Changing a minibinder against a DUF1492 protein

The target is a DUF1492 domain-containing protein from Limosilactobacillus, possibly just one domain of it.

Target sequence: MISGFSDEVIKQASKDAKRLLSKDLQRVIRIYKSAGSVSSPSTDGMTKCGHRGNSSEDMMLLVSECRQLIHDISSALSMLNADEFQALQEFYIHGKTATWIAQALCVSHTQIYRILNRGIDQFIDYYRSGELLVIAKHKLEEAKQPA

Starting minibinder: NMSEEEKEEEKRMEMMILEKEMEEATEQFKKLMKMAGGDEEKRERIENSYQRIMNKLTFAKYVVQQ

Modelled complex:
Amino acid sequence: MISGFSDEVIKQASKDAKRLLSKDLQRVIRIYKSAGSVSSPSTDGMTKCGHRGNSSEDMMLLVSECRQLIHDISSALSMLNADEFQALQEFYIHGKTATWIAQALCVSHTQIYRILNRGIDQFIDYYRSGELLVIAKHKLEEAKQPA
Amino acid sequence: NMSEEEKEEEKRMEMMILEKEMEEATEQFKKLMKMAGGDEEKRERIENSYQRIMNKLTFAKYVVQQ
């Protein structure tokens, strides 16, 4: 039982999830892959402090955060049924049209939006144990308070 | 620094590994479903587990391709 999330909060979390999948994920993957090795021996011990300061440590932390985000998105997507998974991946991640996906899944155009909405609703619950809902709730509470 | 040729070969190898894992997961799924027989609750658990594995592998293939 999770109660205490208003429709307004759920709408905001859903918006944030769509942005996460359609924009942030691609940036994160680019950063992660640009770093080269995933499990190479440590090379950070050769950092030139005078040349880069803490840039090697900052890069390692950034790559670690990217890996964790990719993992957490993968874990949340994995919890979806096949239609929801395919719909979210094709629509938000790959940028396919709802018409294309409806044909691929052999469902009506109206049904595809229902599948997408259900998929997003479940994704926000699974992703980092509802973190987007908590963030959305705090954002909206802060927006309503006087400075 | 890897050449473009070496990067493409690494992608092909990673894709082959993922596809083999998907085949193995499918074979294990079929075996488990046969063993579950008519036990509806067990079959549902097996189906859900299989779907989670296949979703993860499908997403992993996307990441490799990027």

Every structure and every effect on binding described here is a computed prediction, plausible perhaps, but never measured.

What does T58Y do to the starting binder? The design ranks worse, so the start remains the incumbent, the best design so far. Thr58, on the binder's second helix, rests against the target's Phe85. Tyrosine touches the same ring and finds no new partner, so its extra bulk seems to buy nothing.

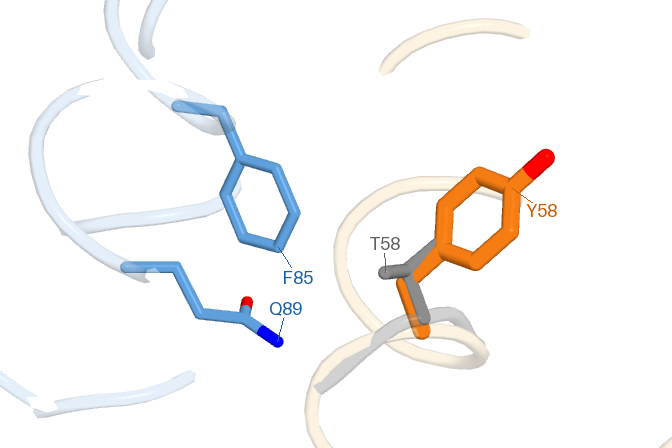
T58Y near the target's Phe85 and Gln89, with the old side chain in gray, the new in orange and target residues in blue. These views use one predicted model apiece and draw its polar contacts as dashes; the text goes by what most predictions agree on, which may be fewer bonds.

How does Y62H+V63I fare, further along that helix? It ranks far worse, with no reliable placement on the target. In the incumbent, Tyr62 hydrogen-bonds to the target's Gln26 and lies against Ile29, Ile93 and His94, while Val63 touches Ile29 and hydrogen-bonds through its backbone to Lys33. A smaller, more polar histidine may cover those isoleucines poorly, but either change could be responsible.

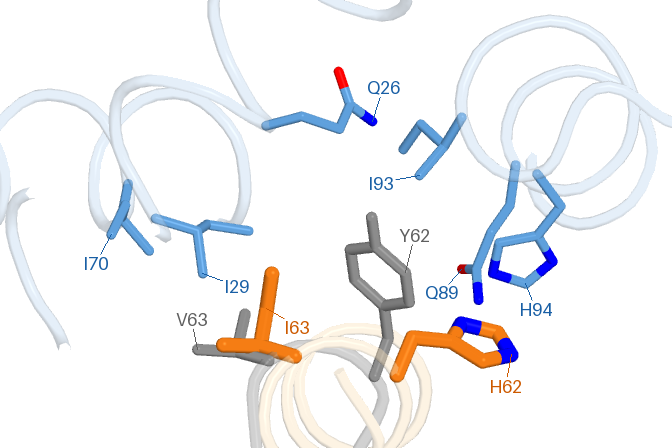
Y62H+V63I laid onto the incumbent's pose, near the target's Gln26, Ile29, Ile93 and His94.

What about F59Y+Y62M? Predicted binding is greatly diminished, and the binder's position becomes uncertain. Its Phe59 normally sits among the target's Leu25, Ile73, Ser74, Leu77 and Ile93, a largely hydrophobic patch. This design adds a hydroxyl there while removing the ring at 62, and the two effects cannot be separated.

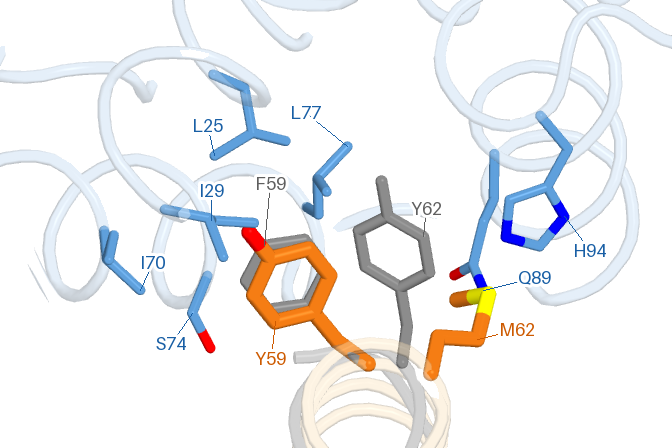
F59Y+Y62M laid onto the incumbent's pose, near the target's Leu25, Ile29, Leu77 and His94.

Suppose the pair is F59Y+V64A instead? This too ranks far worse and yields no trustworthy complex. The binder's Val64 bonds to the target's Lys33 through its backbone, which alanine could in principle also do. Suspicion therefore falls on the tyrosine.

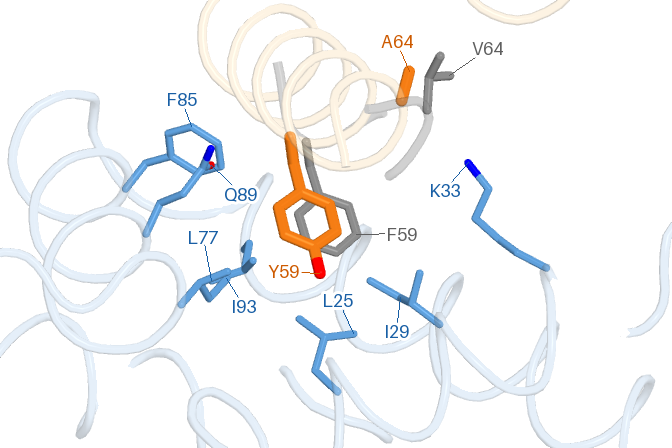
F59Y+V64A laid onto the incumbent's pose, near the target's Leu25, Lys33, Leu77 and Ile93.

What does F59Y do alone? It is predicted to diminish binding sharply, again leaving the placement unresolved. One added hydroxyl is thus enough, whatever the accompanying changes did. Where Phe59 meets the target's leucines and isoleucines, there is probably too little room for it, or no partner to replace the water it gives up.

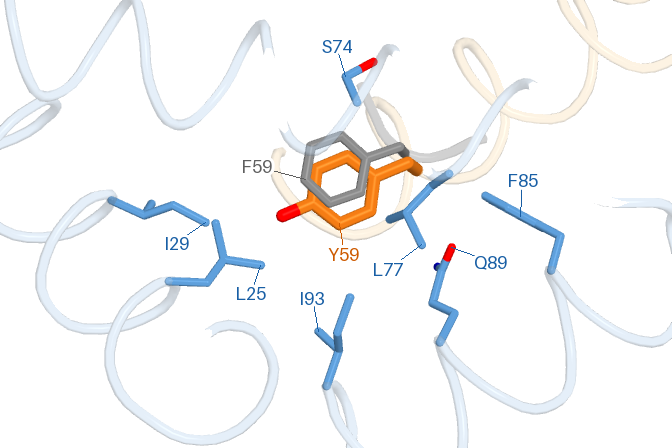
F59Y laid onto the incumbent's pose, near the target's Leu25, Ser74, Leu77 and Ile93.

How does the interface respond to K56E? The design ranks far worse. The binder's lysine touches the target's Ser78, and so does the glutamate, so the contacts leave the drop unexplained. Reversing the charge may be unfavorable, either toward the target or within the glutamate-rich binder.

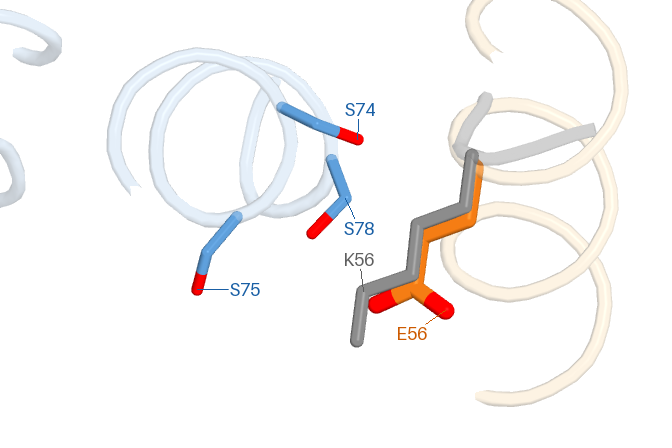
K56E beside the target's Ser74, Ser75 and Ser78.

Would T58M suit the spot beside the target's Phe85? It ranks worse than the incumbent. Methionine is flexible and often sits well against aromatic rings, yet it only keeps the contact threonine already makes. With the tyrosine result, this suggests that a compact side chain fits the position better.

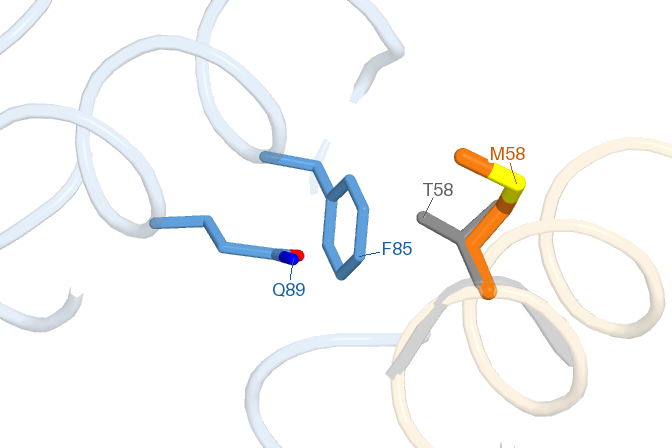
T58M beside the target's Phe85 and Gln89.

What comes of F59L+Q66W? The ranking is far worse, and no dependable binding arrangement emerges. Leucine keeps position 59 hydrophobic but lacks the breadth of a ring. Tryptophan replaces the binder's terminal Gln66, a loop residue touching the target's Ile29. An underfilled patch at 59 is plausible, though neither change is isolated.

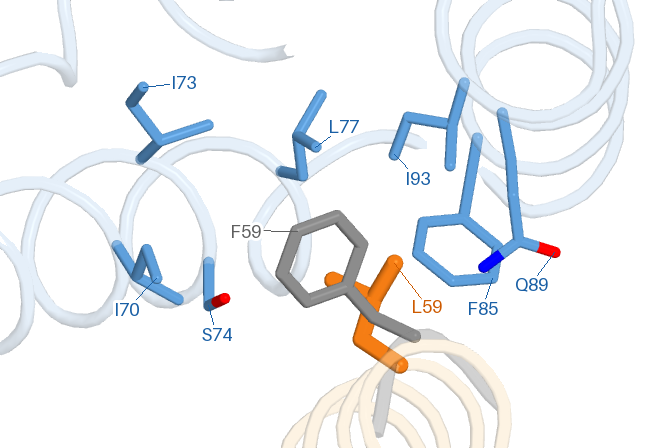
F59L near the target's Ile73, Ser74, Leu77 and Ile93.

Can F59H, which keeps a ring, stand in for phenylalanine? Predicted binding is much diminished, and the binder has no settled place. Histidine is flat but smaller, and its nitrogens need hydrogen-bond partners that the target's Leu25, Ile73 and Leu77 side chains cannot supply. Aromatic character alone appears insufficient.

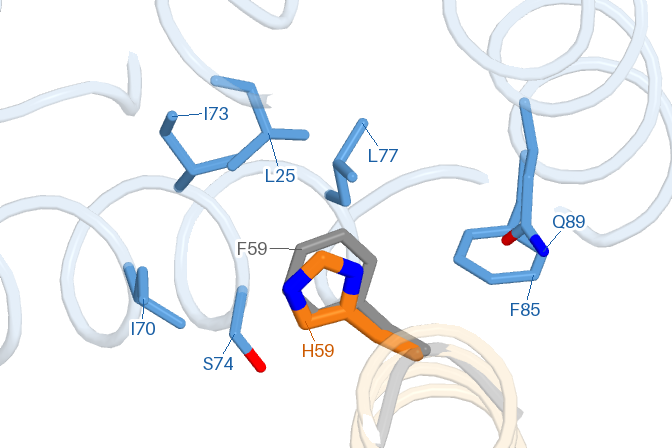
F59H laid onto the incumbent's pose, near the target's Leu25, Ile73 and Leu77.

Where does N55V+V64Y land? Far worse than the incumbent, without a credible docked structure. Asn55, on the binder's second helix, hydrogen-bonds to the backbone of the target's Ser78 and Leu80 and touches Phe85. A valine side chain cannot make such bonds, which is a likely cost, although the bulky tyrosine at 64, near the target's Lys33, may contribute.

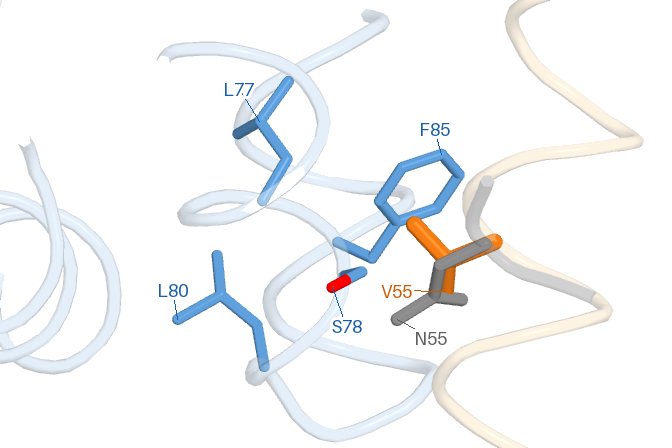
N55V laid onto the incumbent's pose, near the target's Ser78, Leu80 and Phe85.

And F59Q, with a flexible amide? It also ranks far worse, with the placement in doubt. Glutamine offers neither the broad face nor the nonpolar surface that Phe59 presents to the target's Leu25, Ile73, Leu77 and Ile93, and burying its amide there is presumably costly.

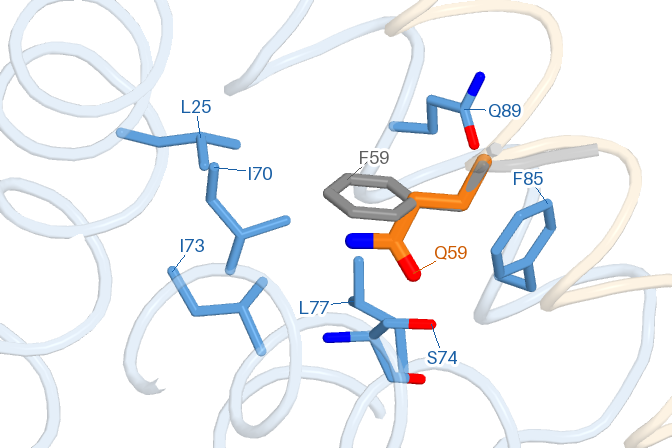
F59Q laid onto the incumbent's pose, near the target's Leu25, Ile73 and Leu77.

What happens with M16A+Q51T? This design ranks better and becomes the incumbent, so both changes carry forward. Position 16, on the binder's first helix, has no lasting contact with the target before or after. On the second helix, Gln51 touches the target's Ala82, whereas threonine touches Asn81 as well. The shorter, branched side chain may fit that edge more closely, but the gain belongs to the pair.

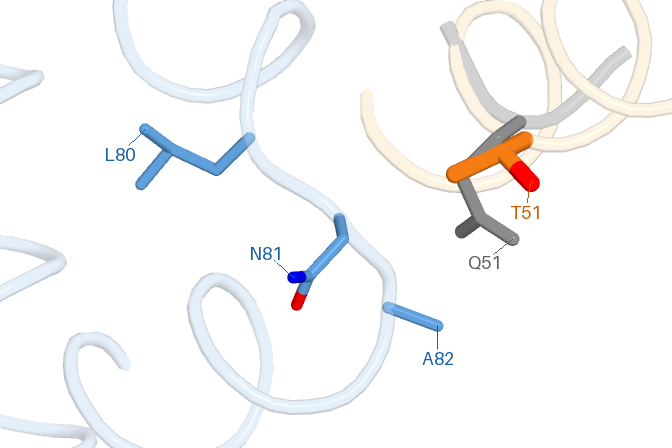
Q51T beside the target's Leu80, Asn81 and Ala82.

How do two tryptophans, N55W+Y62W, compare with this new incumbent? They rank far worse and leave the complex ill-defined. The large indole at 55 is unlikely to reproduce asparagine's bonds to the target backbone at Ser78 and Leu80. The one at 62 must fit against the target's Ile29, Ile93 and His94. This design alone cannot say which matters.

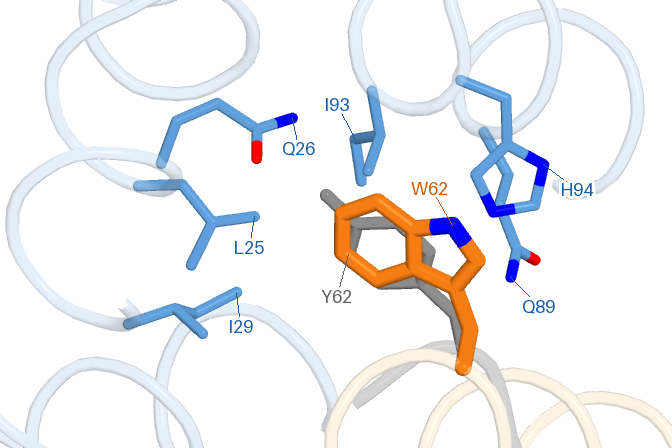
Y62W near the target's Gln26, Ile29, Ile93 and His94.

Does N1H, at the binder's amino terminus, make a difference? The ranking is about the same, and the change is not kept. Neither asparagine nor histidine holds a steady contact with the target from this loop, which fits the lack of effect.

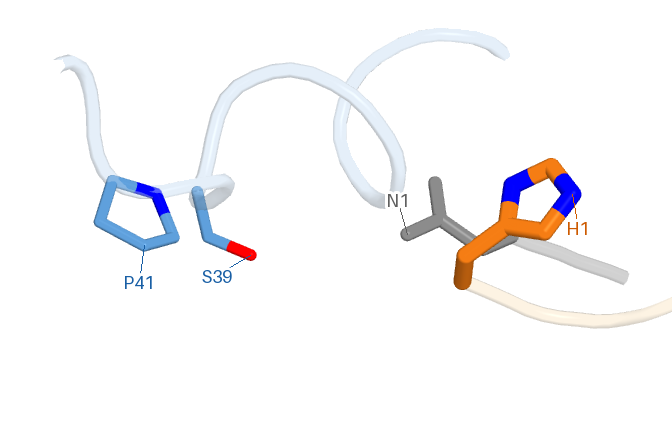
N1H with the target's Ser39 and Pro41.

How would F59M serve? It is predicted to diminish binding greatly, and the binder cannot be placed with any assurance. In this incumbent, Phe59 reaches the target's Phe85 along with its earlier partners. Methionine is nonpolar but narrow and flexible, so the patch appears to need phenylalanine's shape as well as its hydrophobicity.

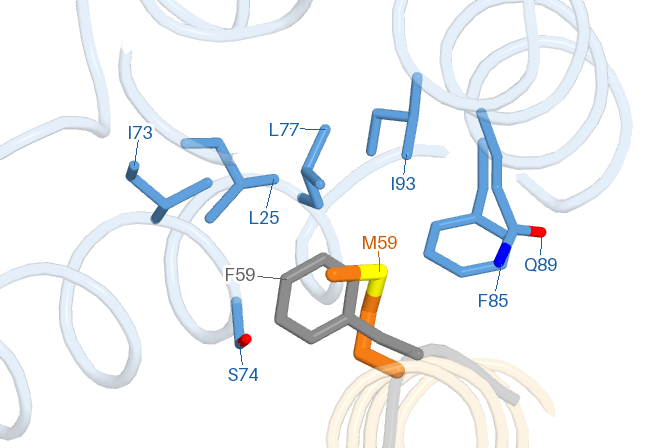
F59M near the target's Leu25, Ile73, Leu77, Phe85 and Ile93.

What if Y62F takes away just a hydroxyl? The design ranks worse. The ring still meets the target's Ile29, Ile93 and His94, but the binder's neighboring Phe59 loses touch with Ile93. Tyrosine's hydrogen bond to the target's Gln26, seen at the start, is not evident in this incumbent, so its loss is a doubtful explanation. A small shift in how the two rings sit may matter more.

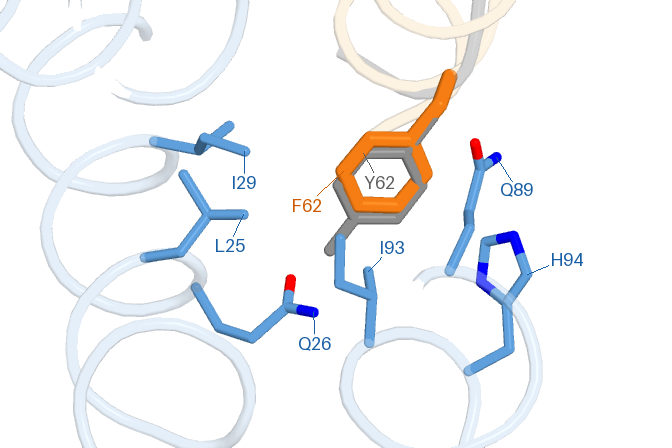
Y62F near the target's Gln26, Ile29, Ile93 and His94.

What about Y62W by itself? It ranks about level with the incumbent, so tyrosine stays. Tryptophan keeps the contacts with the target's Ile29, Ile93 and His94, reaches Leu25 and hydrogen-bonds to His94, yet shows no net gain. A large ring with a polar group seems acceptable here, which points to N55W as the likely problem in the double tryptophan design.

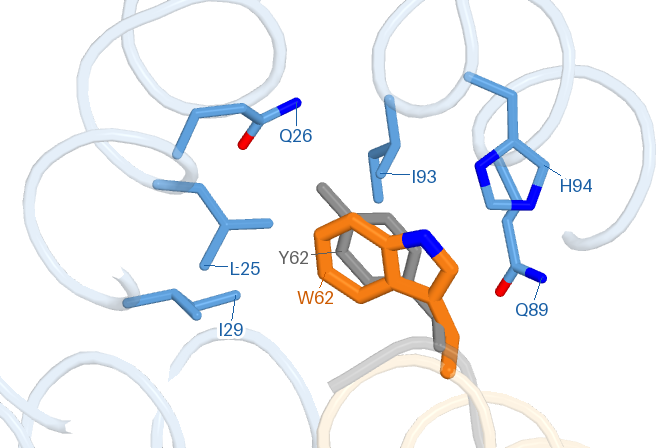
Y62W among the target's Leu25, Ile29, Ile93 and His94.

What does Q66Y do in the binder's terminal loop? It is predicted to boost binding, and this design becomes the incumbent. Glutamine touches only the target's Ile29. Tyrosine lies along Gln26, Ile29 and Arg30, hydrogen-bonds to Arg30, and adds a backbone hydrogen bond to Lys33. A ring with a polar tip plausibly suits this mix of hydrophobic and charged surface, and may help anchor the end of the chain.

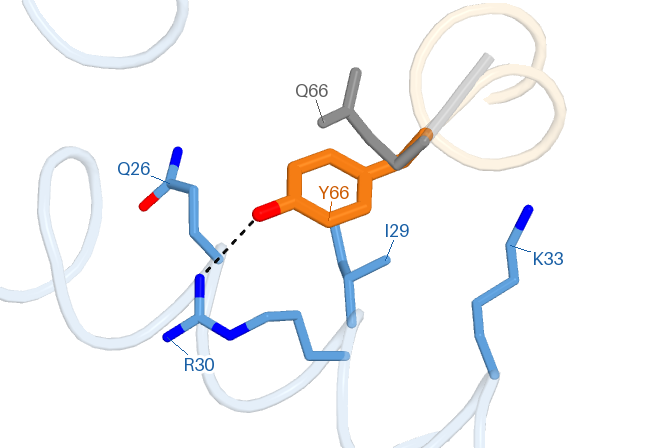
Q66Y beside the target's Gln26, Ile29, Arg30 and Lys33.

The best design overall carries M16A+Q51T+Q66Y. It ranks far better than the start, and its interface is predicted with confidence.

Final minibinder: NMSEEEKEEEKRMEMAILEKEMEEATEQFKKLMKMAGGDEEKRERIENSYTRIMNKLTFAKYVVQY

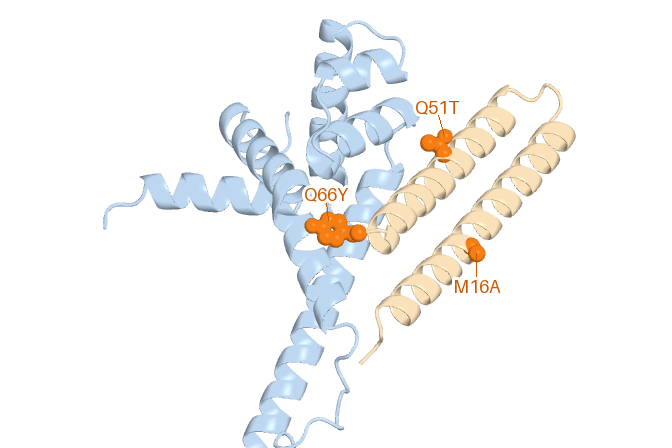
The whole final complex, with the target in pale blue, the binder in pale orange and the side chains that differ from the start as orange spheres.

So what does this target want from a binder? The predictions favor a helix that sets phenylalanine at 59 into the patch formed by the target's Leu25, Ile73, Leu77, Phe85 and Ile93. At 62 they favor a large ring with a polar group, tyrosine or tryptophan, against the target's Ile29, Ile93 and His94. Asparagine at 55 supplies hydrogen bonds to the target backbone at Ser78 and Leu80, and looks worth keeping, though it is only ever changed in pairs. At the chain's end, they favor tyrosine at 66 beside the target's Arg30, with the backbone of binder residues 63, 64 and 66 bonding to Lys33. Compact threonine suits 58, and perhaps 51.

The predictions argue against polar or slimmer replacements for the binder's Phe59, even one as similar as tyrosine, and against larger side chains at 58, glutamate in place of Lys56, and removing the hydroxyl from Tyr62.